User: The target is the RQC P-site tRNA stabilizing factor from Acidobacteriota.

Target sequence: MRLDLFLKATRLIARRTLAQKFCDAGMVSVNNSAAKSSREIKAGDKIEIKKGNRLTKVSVTQVPDKKQVSRQDAVNLYKIISEEVLHEDAPFEINLAAGEHNSEKADF

Starting binder: SRAAKILRVLKILARIYMDKKRENPGPPADILEDAADTFFERIKDPELSKILIELLAKYSPAMMIREVEAAYAAQ

Here is the predicted structure of the unmutated complex.
Amino acid sequence: MRLDLFLKATRLIARRTLAQKFCDAGMVSVNNSAAKSSREIKAGDKIEIKKGNRLTKVSVTQVPDKKQVSRQDAVNLYKIISEEVLHEDAPFEINLAAGEHNSEKADF
Amino acid sequence: SRAAKILRVLKILARIYMDKKRENPGPPADILEDAADTFFERIKDPELSKILIELLAKYSPAMMIREVEAAYAAQ
Repeated sequence: MRLDLFLKATRLIARRTLAQKFCDAGMVSVNNSAAKSSREIKAGDKIEIKKGNRLTKVSVTQVPDKKQVSRQDAVNLYKIISEEVLHEDAPFEINLAAGEHNSEKADF
Repeated sequence: SRAAKILRVLKILARIYMDKKRENPGPPADILEDAADTFFERIKDPELSKILIELLAKYSPAMMIREVEAAYAAQ
């Protein structure tokens, strides 16, 4: 099963298009290597999903035979290894309280 | 300018997010992902789409939710 379909079936990333975008952005790794959305997933694979400073690690228990899996059955397809905060969040790139000032052409 | 594009992305995403939150309340992180998916489906501007995925990669879901809600309140 493709990585993007597995992510959707498990509801780890509930939308296939979003899963594809996350893979293209390098936010998803399989066995310690950034993975294409087309990567074939097998039992025993380790999937990591990075969103900013948050890292979710799962182990694939089984690959489903079908694209649609009930919410109850979906949790049986993987095991959560860890959910970590790697470091403190970076400050947000713009200050919304001063948003009009940040839109001025005084940027360097 | 990058700052202006980020603000535009946040404003668009905030409207989608708040519409979804009102229509189908649930965990904020799930609503954020649904809103981002709708953003990518509806907004066909490659620069705005690139900025959104960069923000989602750079910032935690909690940070993104705070900034989205702040952008909505400022409208």

Advisor: All structures and binding outcomes here are predictions, with no measurements behind them.

User: Is the binder variant Ile12Leu + Ala57Val predicted to bind more weakly than the starting design, or more strongly?

Advisor: Much more weakly, by prediction. Position 12 stays off the interface. Val57, in helix 3, adds contact with the target's Phe22, but the binder's Ile53 loses Phe22 and Ala25, and its Phe40 loses Leu18. Those hydrophobic losses may outweigh the gain.

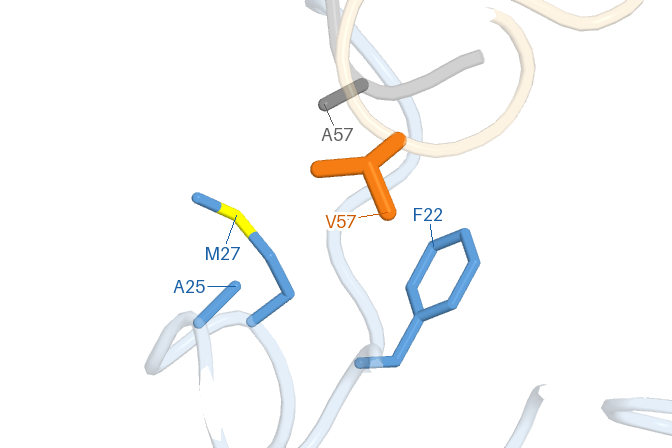
Ala57Val near the target's Phe22, Ala25 and Met27, with the old side chain gray, the new orange and target residues blue. Throughout, dashed lines are the polar contacts of just the one model drawn; only those that persist from model to model count as bonds in the text.

User: Is predicted binding enhanced by Ala57Val + Ser60Glu?

Advisor: No, predicted binding is greatly diminished. In the loop after helix 3, Glu60 forms a salt bridge with the target's Arg54 but gives up serine's hydrogen bond to Asp89. The binder's Ile53 again leaves Phe22, and helix 1 loses hydrophobic contacts. Neither swap can be blamed alone.

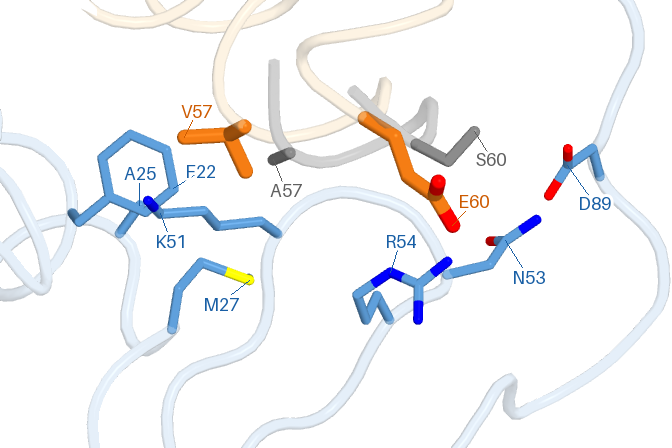
Ala57Val + Ser60Glu with the target's Phe22, Met27, Arg54 and Asp89.

User: Does Arg66Tyr + Ala70Ile outperform the starting design?

Advisor: No, computed performance is on par. In helix 4, the larger Ile70 settles against the target's Leu96, which alanine only grazed, to no evident benefit. Position 66 makes no lasting contact either way.

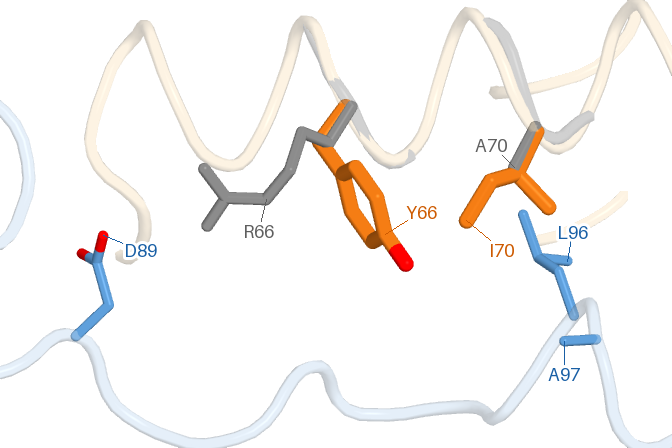
Arg66Tyr + Ala70Ile with the target's Asp89, Leu96 and Ala97.

User: Would Glu33Lys + Ala57Ser + Tyr59Phe be expected to bind more weakly or more strongly?

Advisor: Far more weakly, the predictions suggest; no reliable binding arrangement emerges. Glu33, in helix 2, paired with the target's Lys51, which lysine could repel. Ala57 lay against the target's Met27, and phenylalanine lacks the hydroxyl Tyr59 can offer the target's backbone at Pro91 and Glu93. Any of these could matter.

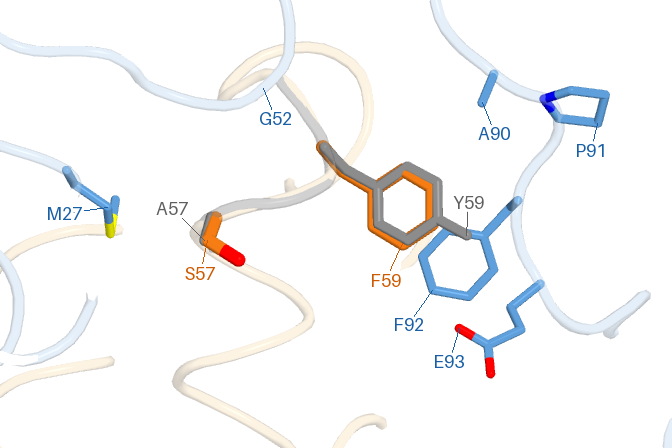
Ala57Ser + Tyr59Phe laid onto the earlier design's pose, near the target's Met27 and Pro91 to Glu93.

User: Does Ile6Ser + Phe40Tyr + Leu56Phe enhance modelled binding?

Advisor: No, predicted binding is essentially unaltered. The small Ser6 loses the target's Phe92 and Glu93, while Tyr40 keeps Leu18 and Lys21. Phe56 sits more firmly against the target's Phe22 and gains a backbone hydrogen bond with Gly52. Gains and losses may cancel.

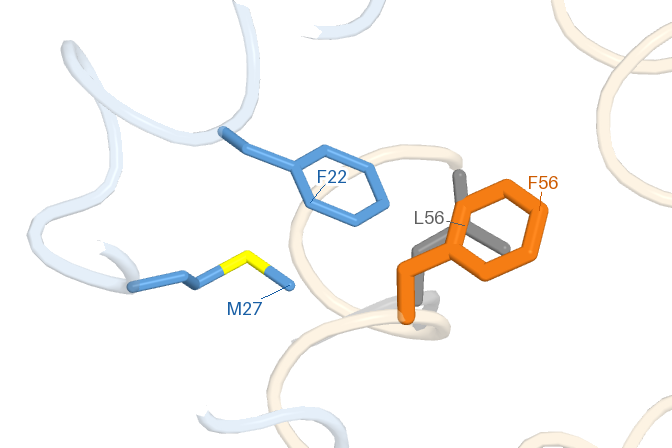
Leu56Phe beside the target's Phe22 and Met27.

User: Does Glu41Lys + Arg66Lys outperform the starting design?

Advisor: Yes, in the predictions, and it becomes the best design so far. The contacts explain little: Lys41 only brushes the target's Thr17, Lys66 has no steady partner, and the binder's Tyr59 adds contact with Ala90. Removing a negative charge from helix 2 might contribute.

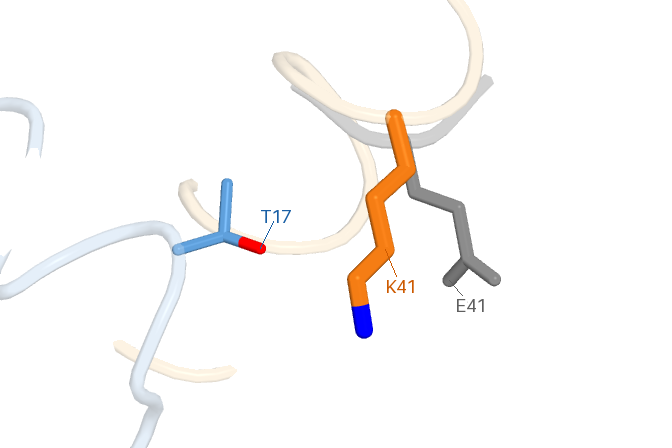
Glu41Lys beside the target's Thr17.

User: Against that design, is Leu56Ala + Pro61Gly predicted to bind more weakly or more strongly?

Advisor: Far more weakly, as modelled. Ala56 still reaches the target's Phe22, but Gly61 loses proline's contact with Lys51, and the binder's Ile53 leaves Ala25. Flexible glycine may loosen the start of helix 4, though the swaps aren't separated.

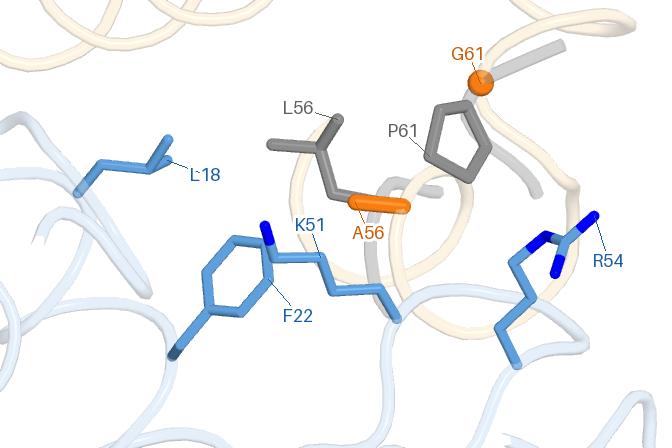
Leu56Ala + Pro61Gly with the target's Leu18, Phe22, Lys51 and Arg54.

User: Is computed binding enhanced by Ala3Pro + Leu7Ile?

Advisor: No, it is predicted to stay about level. In helix 1, Pro3 skims the target's Ile94 as alanine did, while Ile7 makes fuller contact with it than leucine.

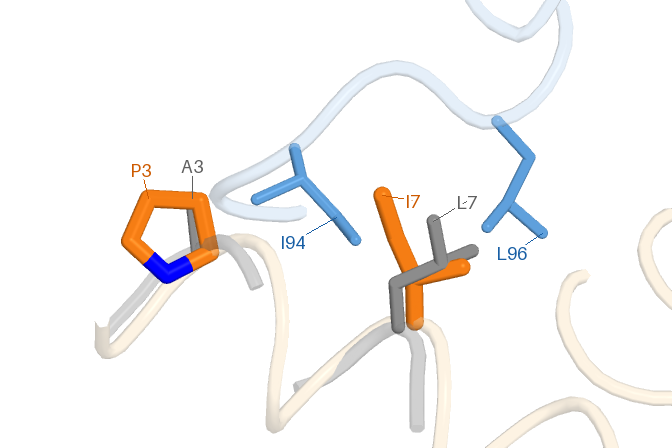
Ala3Pro + Leu7Ile near the target's Ile94 and Leu96.

User: Does Ile53Leu + Ala57Trp beat the best design so far?

Advisor: No, it is predicted to underperform badly. Trp57 keeps the target's Met27 and adds contact and a hydrogen bond with Lys50, but Leu53 loses Phe22 and Ala25. The indole may be too bulky here, or leucine's shape may fit poorly.

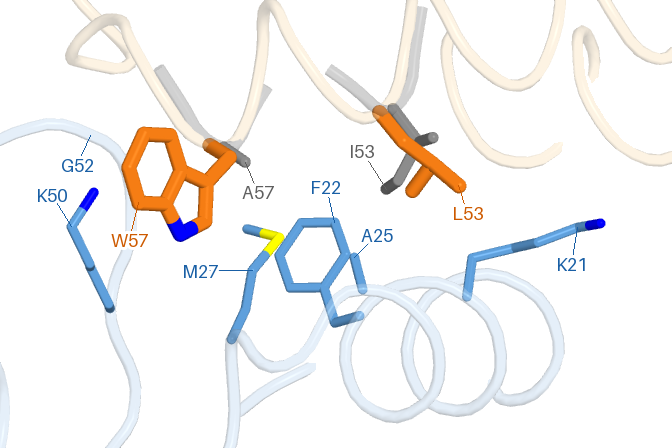
Ile53Leu + Ala57Trp with the target's Phe22, Ala25, Met27 and Lys50.

User: Would Ala3Glu + Met63Arg be expected to bind more weakly or more strongly?

Advisor: More strongly, by prediction, and both swaps carry forward. Glu3 rests against the target's Ile94, which alanine only skimmed. In helix 4, Arg63 keeps the target's Phe92 and trades contact with Asp89 for a hydrogen bond to Ala90's backbone. Its positive charge may suit this acidic loop. The binder's Asp37 also gains a salt bridge with Arg15, so credit is uncertain.

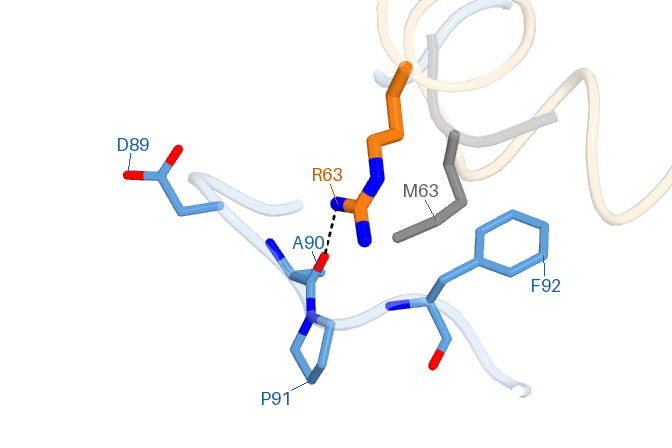
Met63Arg beside the target's Asp89, Ala90, Pro91 and Phe92.

User: Is modelled binding enhanced by Glu33Asp + Ala57Val + Glu67Gln?

Advisor: Yes, predicted binding is enhanced, making this the best design so far. Asp33 preserves the salt bridge to the target's Lys51, Gln67 stays against Phe92, and Val57 adds Phe22 and Lys50 to its Met27 contact. The binder's Asp30 now pairs with Arg71, and its Asp37 trades the Arg15 salt bridge for hydrogen bonds to the backbone of Thr17 and Leu18. Val57 also appeared in two much weaker predictions, so its value may depend on the accompanying residues.

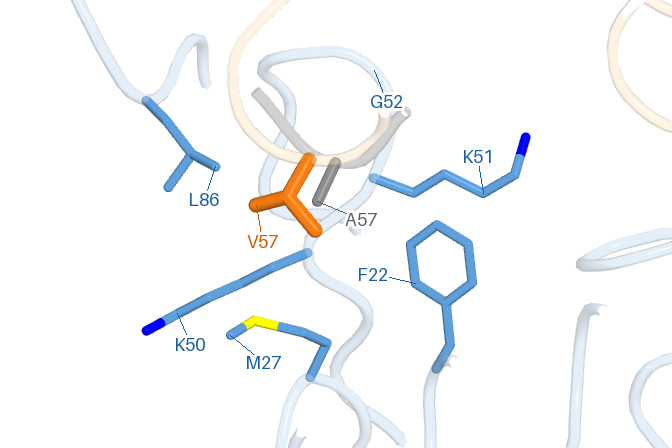
Ala57Val among the target's Phe22, Met27, Lys50 and Gly52.

User: Does Lys11His + Asp34Glu + Phe40Arg outperform that design?

Advisor: No, it falls far short in the predictions, and the binder shifts position. His11 has no stable contact, and Glu34 still pairs with the target's Arg15. Arg40 loses the ring's contacts with the target's Leu18 and Lys21, and its charge plausibly suits this basic helix poorly. The binder's Asp33 salt bridge and Asp37 hydrogen bonds also disappear.

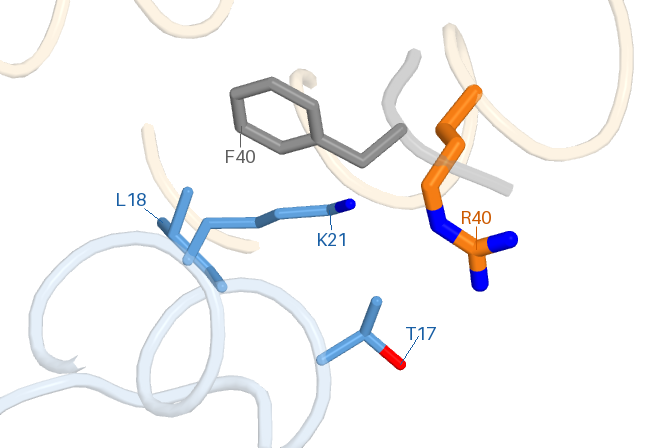
Phe40Arg near the target's Thr17, Leu18 and Lys21.

User: Is Asp37Gln + Ala71Trp predicted to bind more weakly or more strongly?

Advisor: More weakly, the predictions suggest. Gln37 keeps the hydrogen bond to the target's Thr17 backbone but loses the one to Leu18. A carboxylate probably suits the exposed amides at this helix's start better. Trp71 finds no steady contact, and the binder's Asp30 loses its salt bridge.

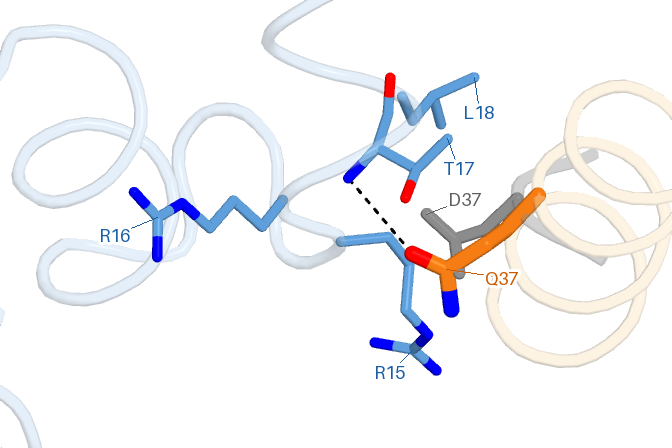
Asp37Gln beside the target's Arg15, Arg16, Thr17 and Leu18.

User: Is predicted binding enhanced by Ala4Glu + Leu7Arg?

Advisor: No, computed binding is essentially unchanged. Arg7 keeps contact with the target's Ile94 and adds hydrogen bonds to the backbone of Asn95 and Leu96, while Glu4 loses alanine's faint contact with the target's tail. This edge seems tolerant.

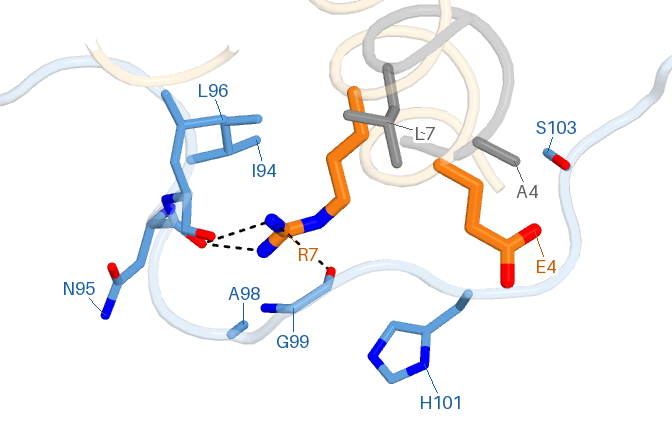
Ala4Glu + Leu7Arg near the target's Ile94, Asn95 and Leu96.

User: Does Asp37Pro + Leu56Ala + Val57Ala outperform the best design so far?

Advisor: No, it is predicted to do far worse, with no dependable placement on the target. Proline cannot supply Asp37's hydrogen bonds and may kink helix 2, while the alanines shrink the hydrophobic surface that met the target's Phe22 and Met27.

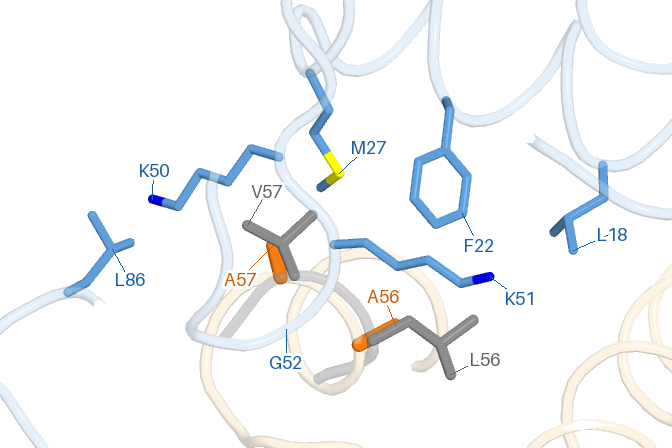
Leu56Ala + Val57Ala near the target's Phe22, Met27 and Lys50.

User: Would Asp33His + Ala71Ser be expected to bind more weakly or more strongly?

Advisor: Much more weakly, as modelled. His33 still touches the target's Leu18 but loses the salt bridge to Lys51, while Ser71 grazes Leu96 as alanine did. The binder's Asp30 salt bridge and Asp37 hydrogen bonds also go. Together with the Glu33Lys trial, this suggests that position 33 needs an acid.

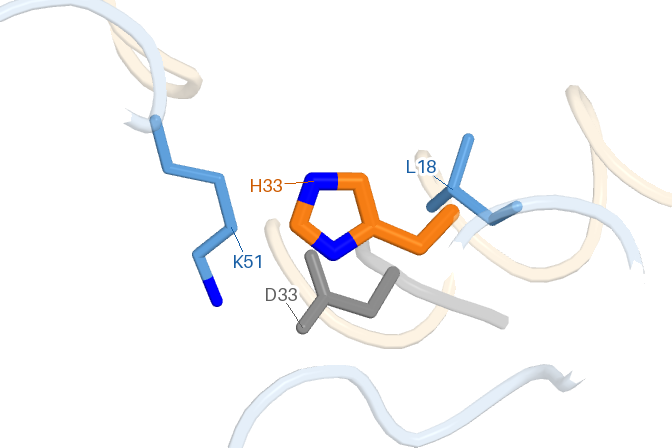
Asp33His beside the target's Leu18 and Lys51.

User: Which design is best overall?

Advisor: The one carrying Ala3Glu + Glu33Asp + Glu41Lys + Ala57Val + Met63Arg + Arg66Lys + Glu67Gln. It is predicted to bind far better than the start, with a confidently modelled interface.

Final binder: SREAKILRVLKILARIYMDKKRENPGPPADILDDAADTFFKRIKDPELSKILIELLVKYSPARMIKQVEAAYAAQ

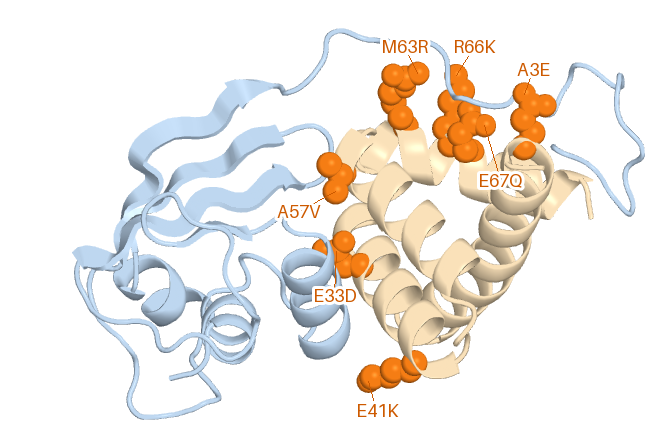
The final complex, with the target pale blue, the binder pale orange and side chains changed from the start as orange spheres.

User: What does this target want from a binder?

Advisor: The predictions favor acids on helix 2: binder positions 30, 33 and 34 pair with the target's Arg71, Lys51 and Arg15, and Asp37 meets its backbone at Thr17 and Leu18. They favor an aromatic ring at 40 against the target's Leu18 and Lys21, and hydrophobic residues at 53, 56 and 57 around its Phe22 and Met27.

Along the target's Ala90 to Ile94 loop, they favor Tyr59 and Arg63 for backbone hydrogen bonds, nonpolar residues at 10, 55 and 64 around Phe92, and basic ones at 2 and 58 for Glu93.

Changes to avoid include losing the acid at 33 or 37, arginine at 40, alanine at 56, tryptophan at 57 and glycine at 61. Each came with other swaps, so these warnings remain inferences from the predictions.